Nanobody variants against an SCP domain-containing protein from Gordonia

The target was an SCP domain-containing protein from Gordonia, modelled with this sequence: MEDELIALANAARGEGGLAGVWVHPGLVRFARAHAERLAGELNLYHQDLTPVLNETDLNWAAENIACGQPDAATAHLAWWNSPGHHANIMNPEFDQIGVGVAQGRNGTWFYVQLFGRRETLA

The starting nanobody, numbered sequentially along its chain, was: EVQLVESGGGLVQPGGSLRLSCAASGFLVIDYWNSWVRQAPGKGLEWIGQIDDGGGLRYNPSLKSLVTISRDNSKNTLYLQMNSLRAEDTATYYCARDIIYGDEFDYWGQGTTVTVSS

Predicted starting complex, target first:
């Protein structure tokens, strides 16, 4: 699921004329950890992104979350059809991605997609 | 009536820390993008960073190591934590409501002044 969501994001960016986003190991760790939190609590909420920025070389981070979709394609489509989530996927300034997916004990899937921008030294 | 009210400014010694607050009314901070901006005496506006409606964070790269933006949705309040302050950080600090997906601000606070001096 995680690799499929990354591929879907990059395919959408390519069709829109944007550069692809690279997998960032830090974003993957935070995305997976938060997906596991959401699945464990059976609740959907955004994480605090301050630790993400403090522990990476990024100066910009944003988050798409979803739950209940049965697969990666359906989760991507839900984000694509939501203006705020769509804007994160299609932000030309983002160059990094990380995705985490986890399943709650009731079978519900939770999806976390993080985007980031590396620091640009002035 | 939309209002933003900054507080927490004052005199601080070099190397010190300060947390500024921005109390919002007339709108929910979770529904908008919000930015911190500063203006040093005799200088132009310098954008510090923003928090988006989903908790996304963006910083001016030159200031990222010095500041942390957060919010408390239950208090409808934004925060700017500043560390390792230097004389060049002397400025009036403003919070501003950003237009979602835009780079323009439609409402500003009155500002709170930070002076870094020994």
């Amino acid at each position: 699921m995680e690799d499929e969501l990354i591929a879907l994001a990059n395919a959408a960016r390519g069709e829109g004329g944007l550069a692809g986003v690279w997998v960032h190991p830090g974003l993957v760790r935070f995305a997976r950890a938060h997906a596991e939190r959401l699945a464990g609590e059976l609740n959907l909420y955004h994480q605090d992104l301050t630790p993400v920025l403090n522990e990476t070389d990024l100066n910009w981070a944003a988050e798409n979350i979803a739950c209940g979709q049965p697969d990666a394609a359906t989760a991507h489509l839900a984000w694509w059809n939501s203006p705020g989530h769509h804007a994160n996927i299609m932000n030309p300034e983002f160059d990094q991605i990380g995705v985490g997916v986890a399943q709650g004990r009731n079978g519900t899937w939770f999806y976390v997609q993080l985007f980031g921008r590396r620091e640009t030294l002035a | 009536e939309v209002q933003l009210v900054e507080s927490g400014g004052g005199l601080v010694q070099p190397g010190g820390s300060l947390r500024l607050s921005c109390a919002a009314s007339g709108f929910l901070v979770i529904d908008y993008w919000n930015s911190w901006v500063r203006q040093a005496p005799g200088k132009g506006l310098e954008w510090i960073g923003q928090i988006d409606d989903g908790g996304g964070l963006r910083y001016n790269p030159s200031l990222k190591s010095l500041v942390t933006i957060s919010r408390d949705n239950s208090k409808n309040t934004l925060y700017l934590q500043m560390n390792s302050l230097r004389a060049e950080d002397t400025a009036t600090y403003y919070c501003a409501r950003d237009i979602i997906y835009g780079d323009e601000f439609d409402y500003w606070g009155q500002g709170t002044t930070v002076t870094v001096s020994s």

All structures and binding outcomes described here were predicted by computation, and none came from an assay.

The first round made the replacement p.Val29Ile in the binder's CDR1. Predicted affinity stayed about the same. Neither valine nor the slightly larger isoleucine made steady contact with the target, so the extra methylene group apparently had nothing to act on. The starting design remained the current lead.

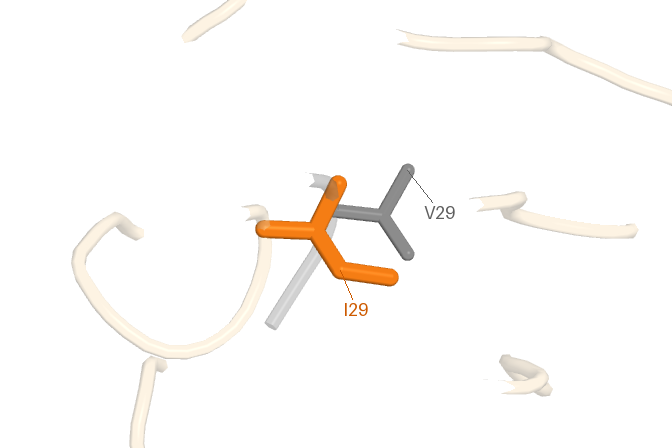
The binder's p.Val29Ile is shown with the old side chain gray and the new one orange; target residues, blue in close-ups, are too distant to appear. In every panel, a dashed line is a polar contact in that particular model; the text follows the consensus of the predictions, so the two can differ.

Round two tried p.Gly54Leu in CDR2. Owing to this replacement, the modelled complex strengthened greatly, and the variant became the current lead. Glycine had offered only a backbone hydrogen bond to the target's His46. Leucine kept that bond and laid its side chain against His46, in a target loop, and against Gly84 and His85, in a target helix. Covering this surface with a nonpolar group probably accounted for the gain.

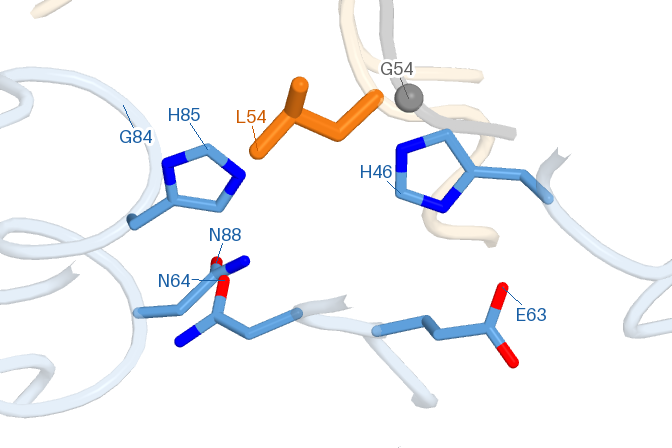
The p.Gly54Leu site is shown with target residues including His46, Gly84 and His85.

When p.Arg58Trp was introduced into CDR2 in round three, predicted binding declined sharply. The binder's Arg58 had rested against Trp60, on a target strand. With tryptophan in its place, the nanobody could not be positioned reliably, leaving no new contacts to interpret. A rigid indole may have been a poor substitute for a flexible, charged side chain, and Arg58 was retained.

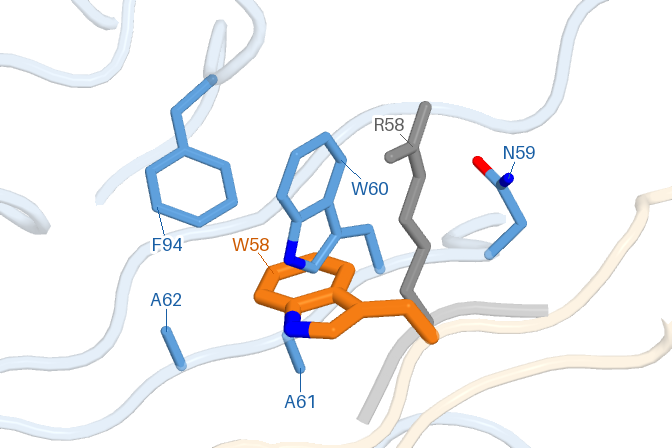
The p.Arg58Trp variant is laid onto the earlier pose, near target Asn59, Trp60, Ala61, Ala62 and Phe94.

In round four, the p.Leu54His variant was predicted to bind far worse than the current lead. Histidine touched the same target residues as leucine, His46, Gly84 and His85, kept the backbone bond and even added a hydrogen bond to His46. The contacts alone therefore did not explain the loss. Stripping water from the polar ring may have cost more than the new bond returned. Leu54 stayed.

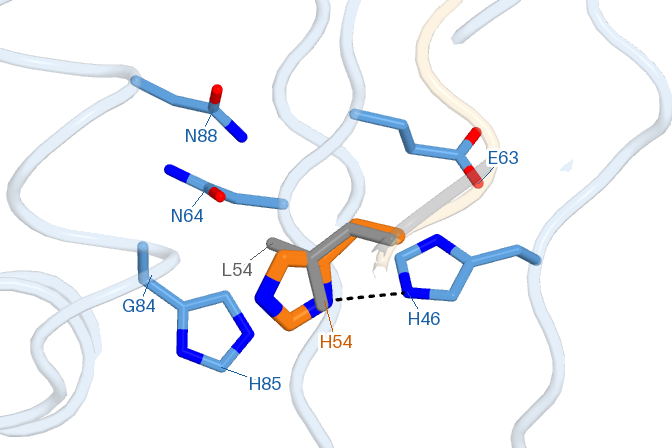
Target His46, Gly84 and His85 are among the residues drawn around p.Leu54His.

Round five tested p.Leu54Gln at the same CDR2 position. Predicted affinity went down, and leucine was kept. Glutamine still lay against the target's His46 and formed a hydrogen bond to the backbone of Gly84, but the backbone bond to His46 and the close fit against Gly84 and His85 were gone. The amide's polar contact seemed too little to replace them.

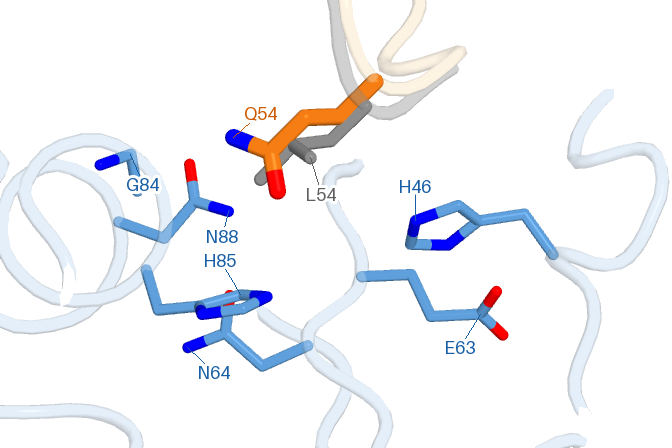
The p.Leu54Gln replacement appears beside target His46, Gly84, His85 and their neighbours.

Round six brought p.Arg58Tyr, which weakened the computed complex severely and was set aside. Where arginine had lain against the target's Trp60, tyrosine gave no trustworthy binding arrangement. Aromatic rings often pair well with tryptophan, but only at a suitable distance and angle, which this site may not have allowed.

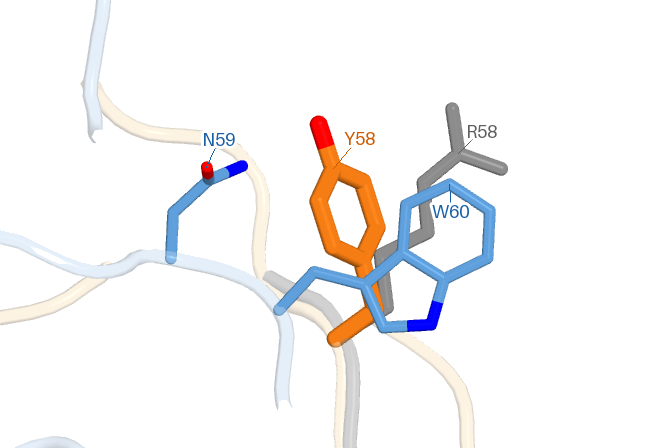
The p.Arg58Tyr variant is superimposed on the earlier pose beside target Asn59 and Trp60.

When p.Leu57Ile was introduced into CDR2 in round seven, predicted binding declined, so Leu57 remained. Both isomers touched Leu49 and Leu53 on a target helix, and both made a main-chain hydrogen bond with the backbone of the target's Ala61. The unchanged contacts left the result unexplained, although isoleucine branches closer to the backbone and might have fitted this hydrophobic patch less comfortably.

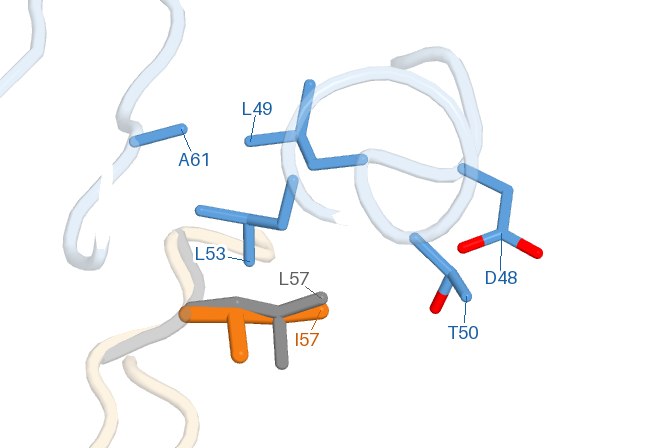
The p.Leu57Ile site is drawn with target Asp48, Leu49, Thr50, Leu53 and Ala61.

According to the prediction in round eight, the CDR2 variant p.Gly56Ser bound worse than the current lead. Glycine had only grazed the target's Leu49, Ala61 and Ala62, whereas serine sat against Ala62. Beside the backbone pairing made by the binder's Leu57, even a small side chain may have caused crowding or restricted the loop's shape. Glycine was kept.

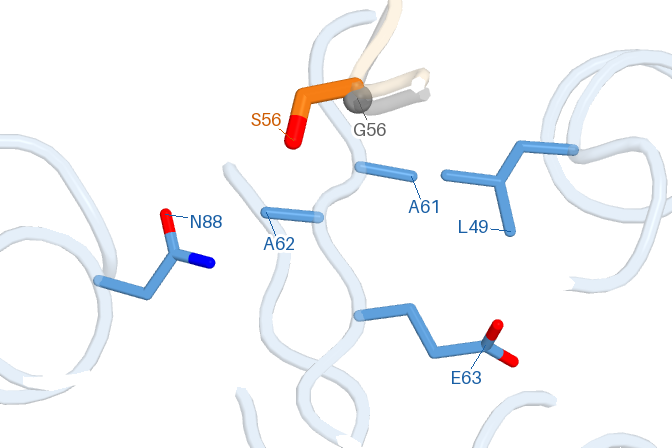
Target Leu49, Ala61 and Ala62 are among the residues shown around p.Gly56Ser.

Round nine made the CDR2 replacement p.Asp52Glu. Predicted affinity went up, and this variant became the current lead. Aspartate had made only glancing contact with the target's Ala62 and Asn88, while glutamate formed a hydrogen bond to Trp60. Since the charge was unchanged, the extra reach was the likely benefit. The gain came even though the binder's Leu54 lost its backbone bond to target His46.

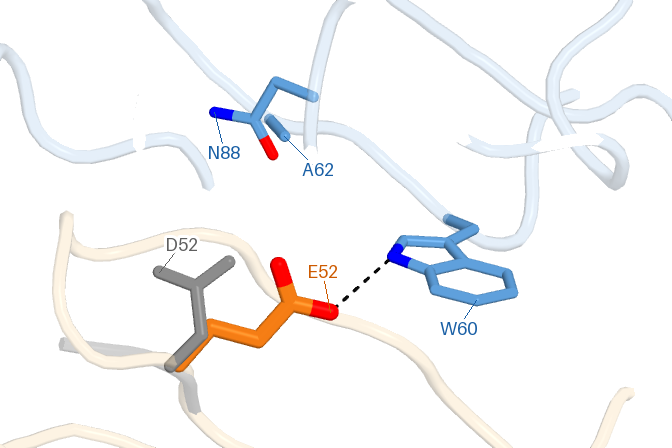
The p.Asp52Glu replacement is shown with target Trp60, Ala62 and Asn88.

Round ten examined p.Arg58Leu. Owing to this replacement, the predicted complex weakened greatly, and the lead kept its arginine. The contact with the target's Trp60 gave way to a model with no dependable placement of the binder. Hydrophobic character alone apparently could not supply what arginine had provided.

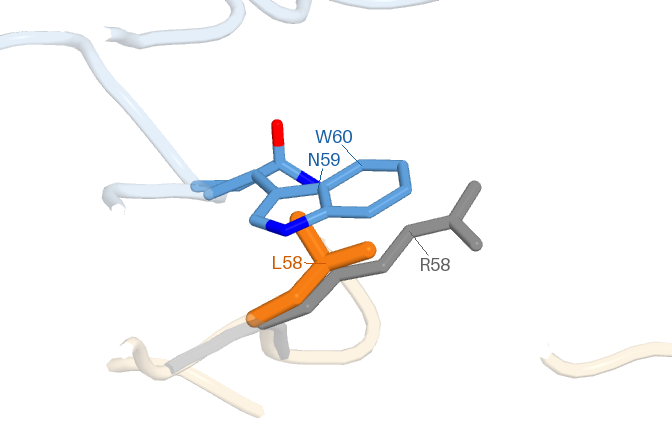
The p.Arg58Leu variant is overlaid on the earlier pose, next to target Asn59 and Trp60.

When p.Asp98Asn was introduced into CDR3 in round eleven, predicted binding improved, and the replacement was carried forward with Leu54 and Glu52. Neither residue at position 98 had a steady contact with the target. Elsewhere, the binder's Leu54 regained its backbone bond to target His46, and its Tyr101 settled against target Gly84. The effect was presumably indirect, perhaps because removing a negative charge changed how the binding loops sat.

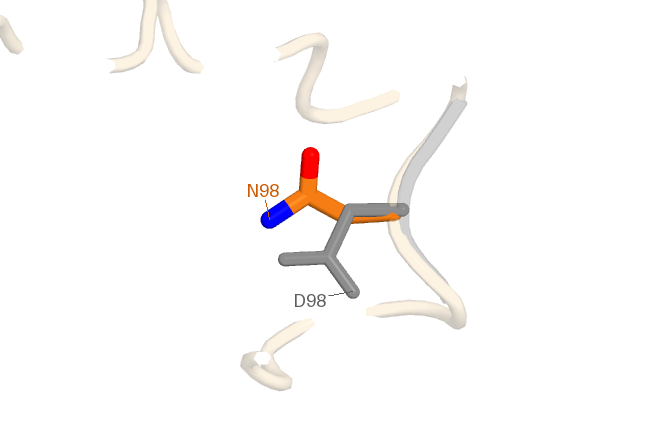
The p.Asp98Asn site is shown with no target residue near enough to be drawn.

In round twelve, the CDR2 variant p.Gln50Ser was predicted to bind worse than the current lead and was dropped. Glutamine had brushed the target's Trp60, while the shorter serine made no lasting contact. The backbone bond from binder Leu54 to target His46 also disappeared, suggesting that Gln50 helped support the loop despite its marginal contact.

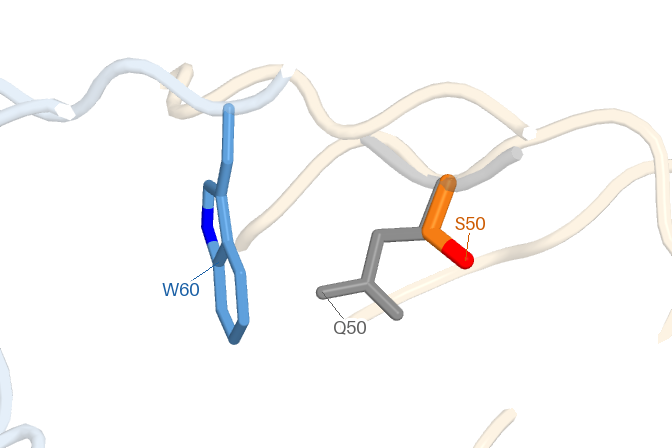
The p.Gln50Ser replacement is drawn beside target Trp60.

Round thirteen tried p.Arg58Ile. Predicted affinity went down steeply, and Arg58 stayed. Isoleucine still touched the target's Trp60, but the binder's Tyr59 lost a backbone hydrogen bond to target Asn59, and its Lys64 lost a bond to the backbone of target Thr56. Touching Trp60 was thus insufficient, and arginine may also have helped align the adjoining stretch of the binder.

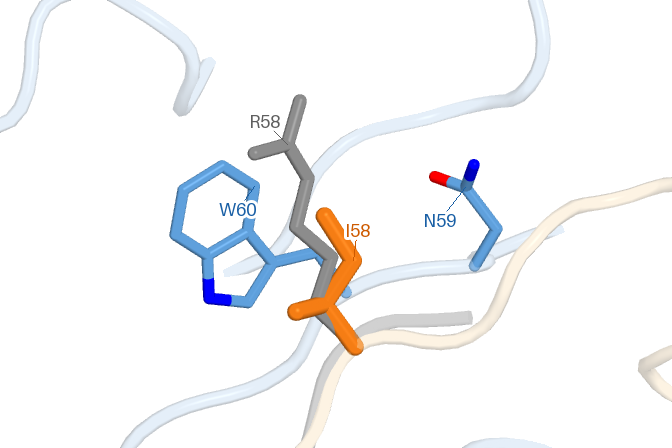
Target Asn59 and Trp60 are shown next to p.Arg58Ile.

Round fourteen introduced p.Leu54Tyr, which weakened the modelled complex and was not kept. In the current lead, leucine lay against the target's Gly84 and His85 and bonded through its backbone to His46. Tyrosine preserved all of this and also leaned on His46, so no lost contact explained the decline. Its large, flat ring may have suited the site less well than leucine's compact branch.

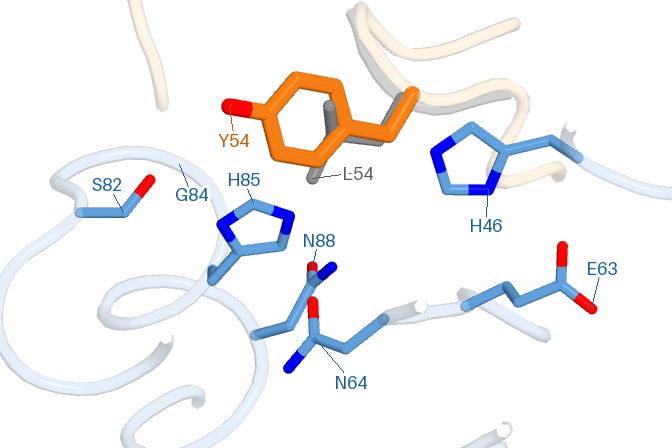
The p.Leu54Tyr site appears with target residues including His46, Ser82, Gly84 and His85.

When p.Leu54Gly restored the starting residue in round fifteen, predicted binding declined. The backbone bond to the target's His46 survived, but the contacts with Gly84 and His85 vanished with the side chain. This supported the reading of round two, now with Glu52 and Asn98 present in the binder, and leucine was retained.

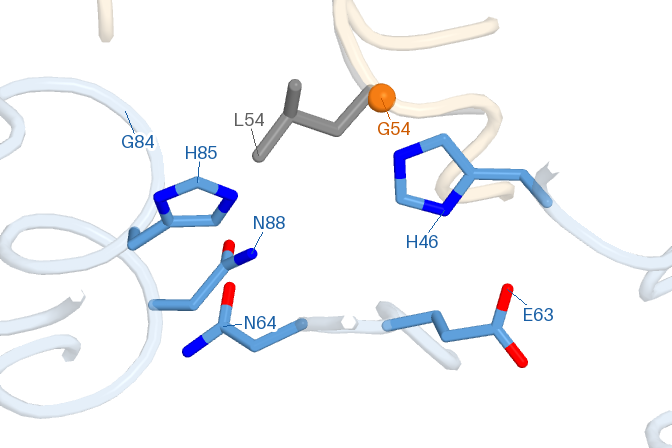
The p.Leu54Gly replacement is shown near target His46, Gly84, His85 and surrounding residues.

According to the prediction in round sixteen, the p.Glu52Asp variant bound far worse than the current lead. Shortening the side chain traded the hydrogen bond to target Trp60 for faint contacts with Ala62 and Asn88. The binder's Trp33, in CDR1, also lost its contact with Trp60. Glu52, which was kept, therefore seemed both to engage that tryptophan and to help another binder residue reach it.

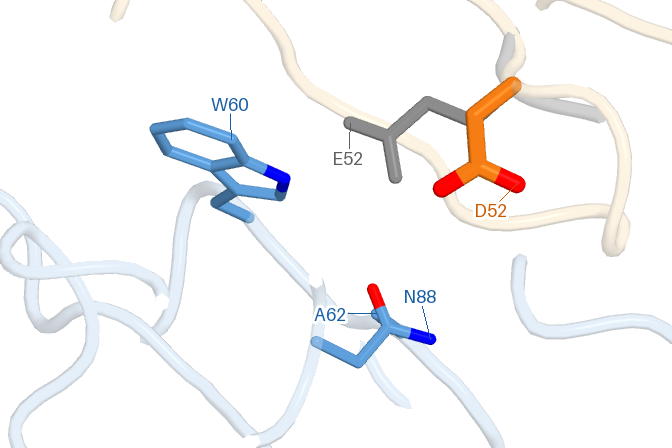
Target Trp60, Ala62 and Asn88 are drawn around p.Glu52Asp.

Round seventeen tested p.Arg58Pro. Predicted affinity fell sharply, leaving the lead unchanged. Arginine had lain against the target's Trp60, but the proline variant yielded no credible binding geometry. Proline constrains the backbone and could have disturbed the main-chain bonds of the binder's Leu57 and Tyr59, though losing arginine had been very costly with every other substitute too.

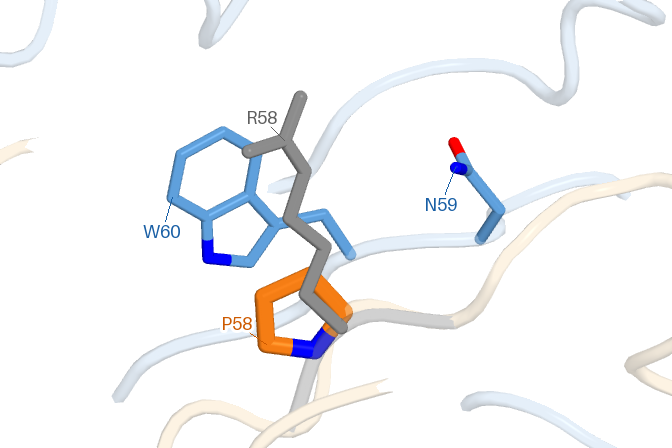
The p.Arg58Pro variant is placed on the earlier pose with target Asn59 and Trp60.

Round eighteen made the CDR2 replacement p.Asp53Tyr. Owing to it, the computed complex weakened, and Asp53 was retained. Aspartate had scarcely reached the target's Gly84, whereas tyrosine pressed against it and formed a hydrogen bond to its backbone. These added contacts did not account for the outcome; the extra bulk or the lost charge may have carried a cost.

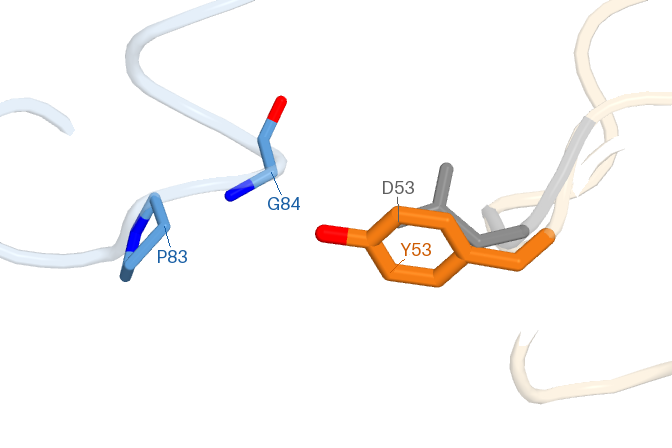
The p.Asp53Tyr replacement is shown beside target Pro83 and Gly84.

The best design overall was the lead from round eleven, p.Asp52Glu/p.Gly54Leu/p.Asp98Asn. It was predicted to bind far better than the starting nanobody, and its interface was modelled with confidence.

Its sequence was: EVQLVESGGGLVQPGGSLRLSCAASGFLVIDYWNSWVRQAPGKGLEWIGQIEDLGGLRYNPSLKSLVTISRDNSKNTLYLQMNSLRAEDTATYYCARNIIYGDEFDYWGQGTTVTVSS

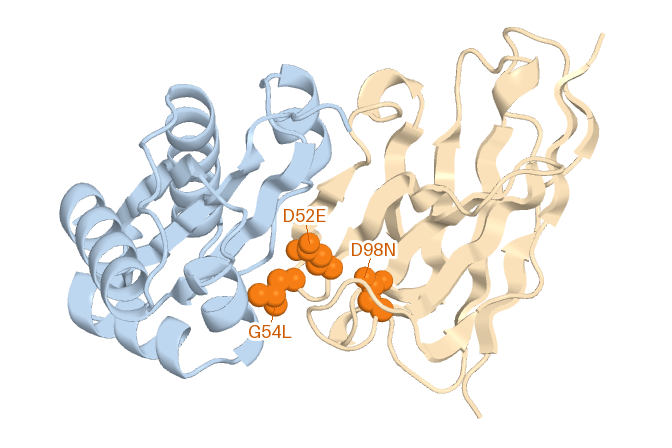
The whole final complex is shown with the target pale blue, the binder pale orange and the side chains of p.Asp52Glu/p.Gly54Leu/p.Asp98Asn as orange spheres.

Taken together, the predictions favored a binder whose CDR2 ran along the target strand from Asn59 to Ala61. The binder's Leu57 and Tyr59 paired with that backbone while their side chains met target Leu53, with Leu57 also reaching Leu49. In the framework, Lys64 bonded to the backbone of target Leu53, Thr56 and Leu58 and formed a salt bridge with Glu119, which the binder's Pro61 also touched. From CDR3, Tyr101 met target Gly84 and Ala87. Binder positions 33, 59, 61, 64 and 101 were never varied, so their preferences remained untested.

Around the target's Trp60, the models favored arginine at binder position 58 and the longer acid, glutamate, at 52, with Trp33 alongside. Against target Gly84 and His85, they favored a medium-sized aliphatic side chain, leucine, at binder position 54. They also preferred the binder's Gln50 to serine, Gly56 to serine, Leu57 to isoleucine and neutral Asn98 to aspartate.

The choices to avoid, by these predictions, were aromatic, branched aliphatic or proline replacements of the binder's Arg58, glycine or the tested polar and aromatic residues at 54, aspartate at 52 and tyrosine at 53. Several of those variants gained a contact and still lost predicted affinity, so the fit of a side chain appeared to matter more than simply adding interactions.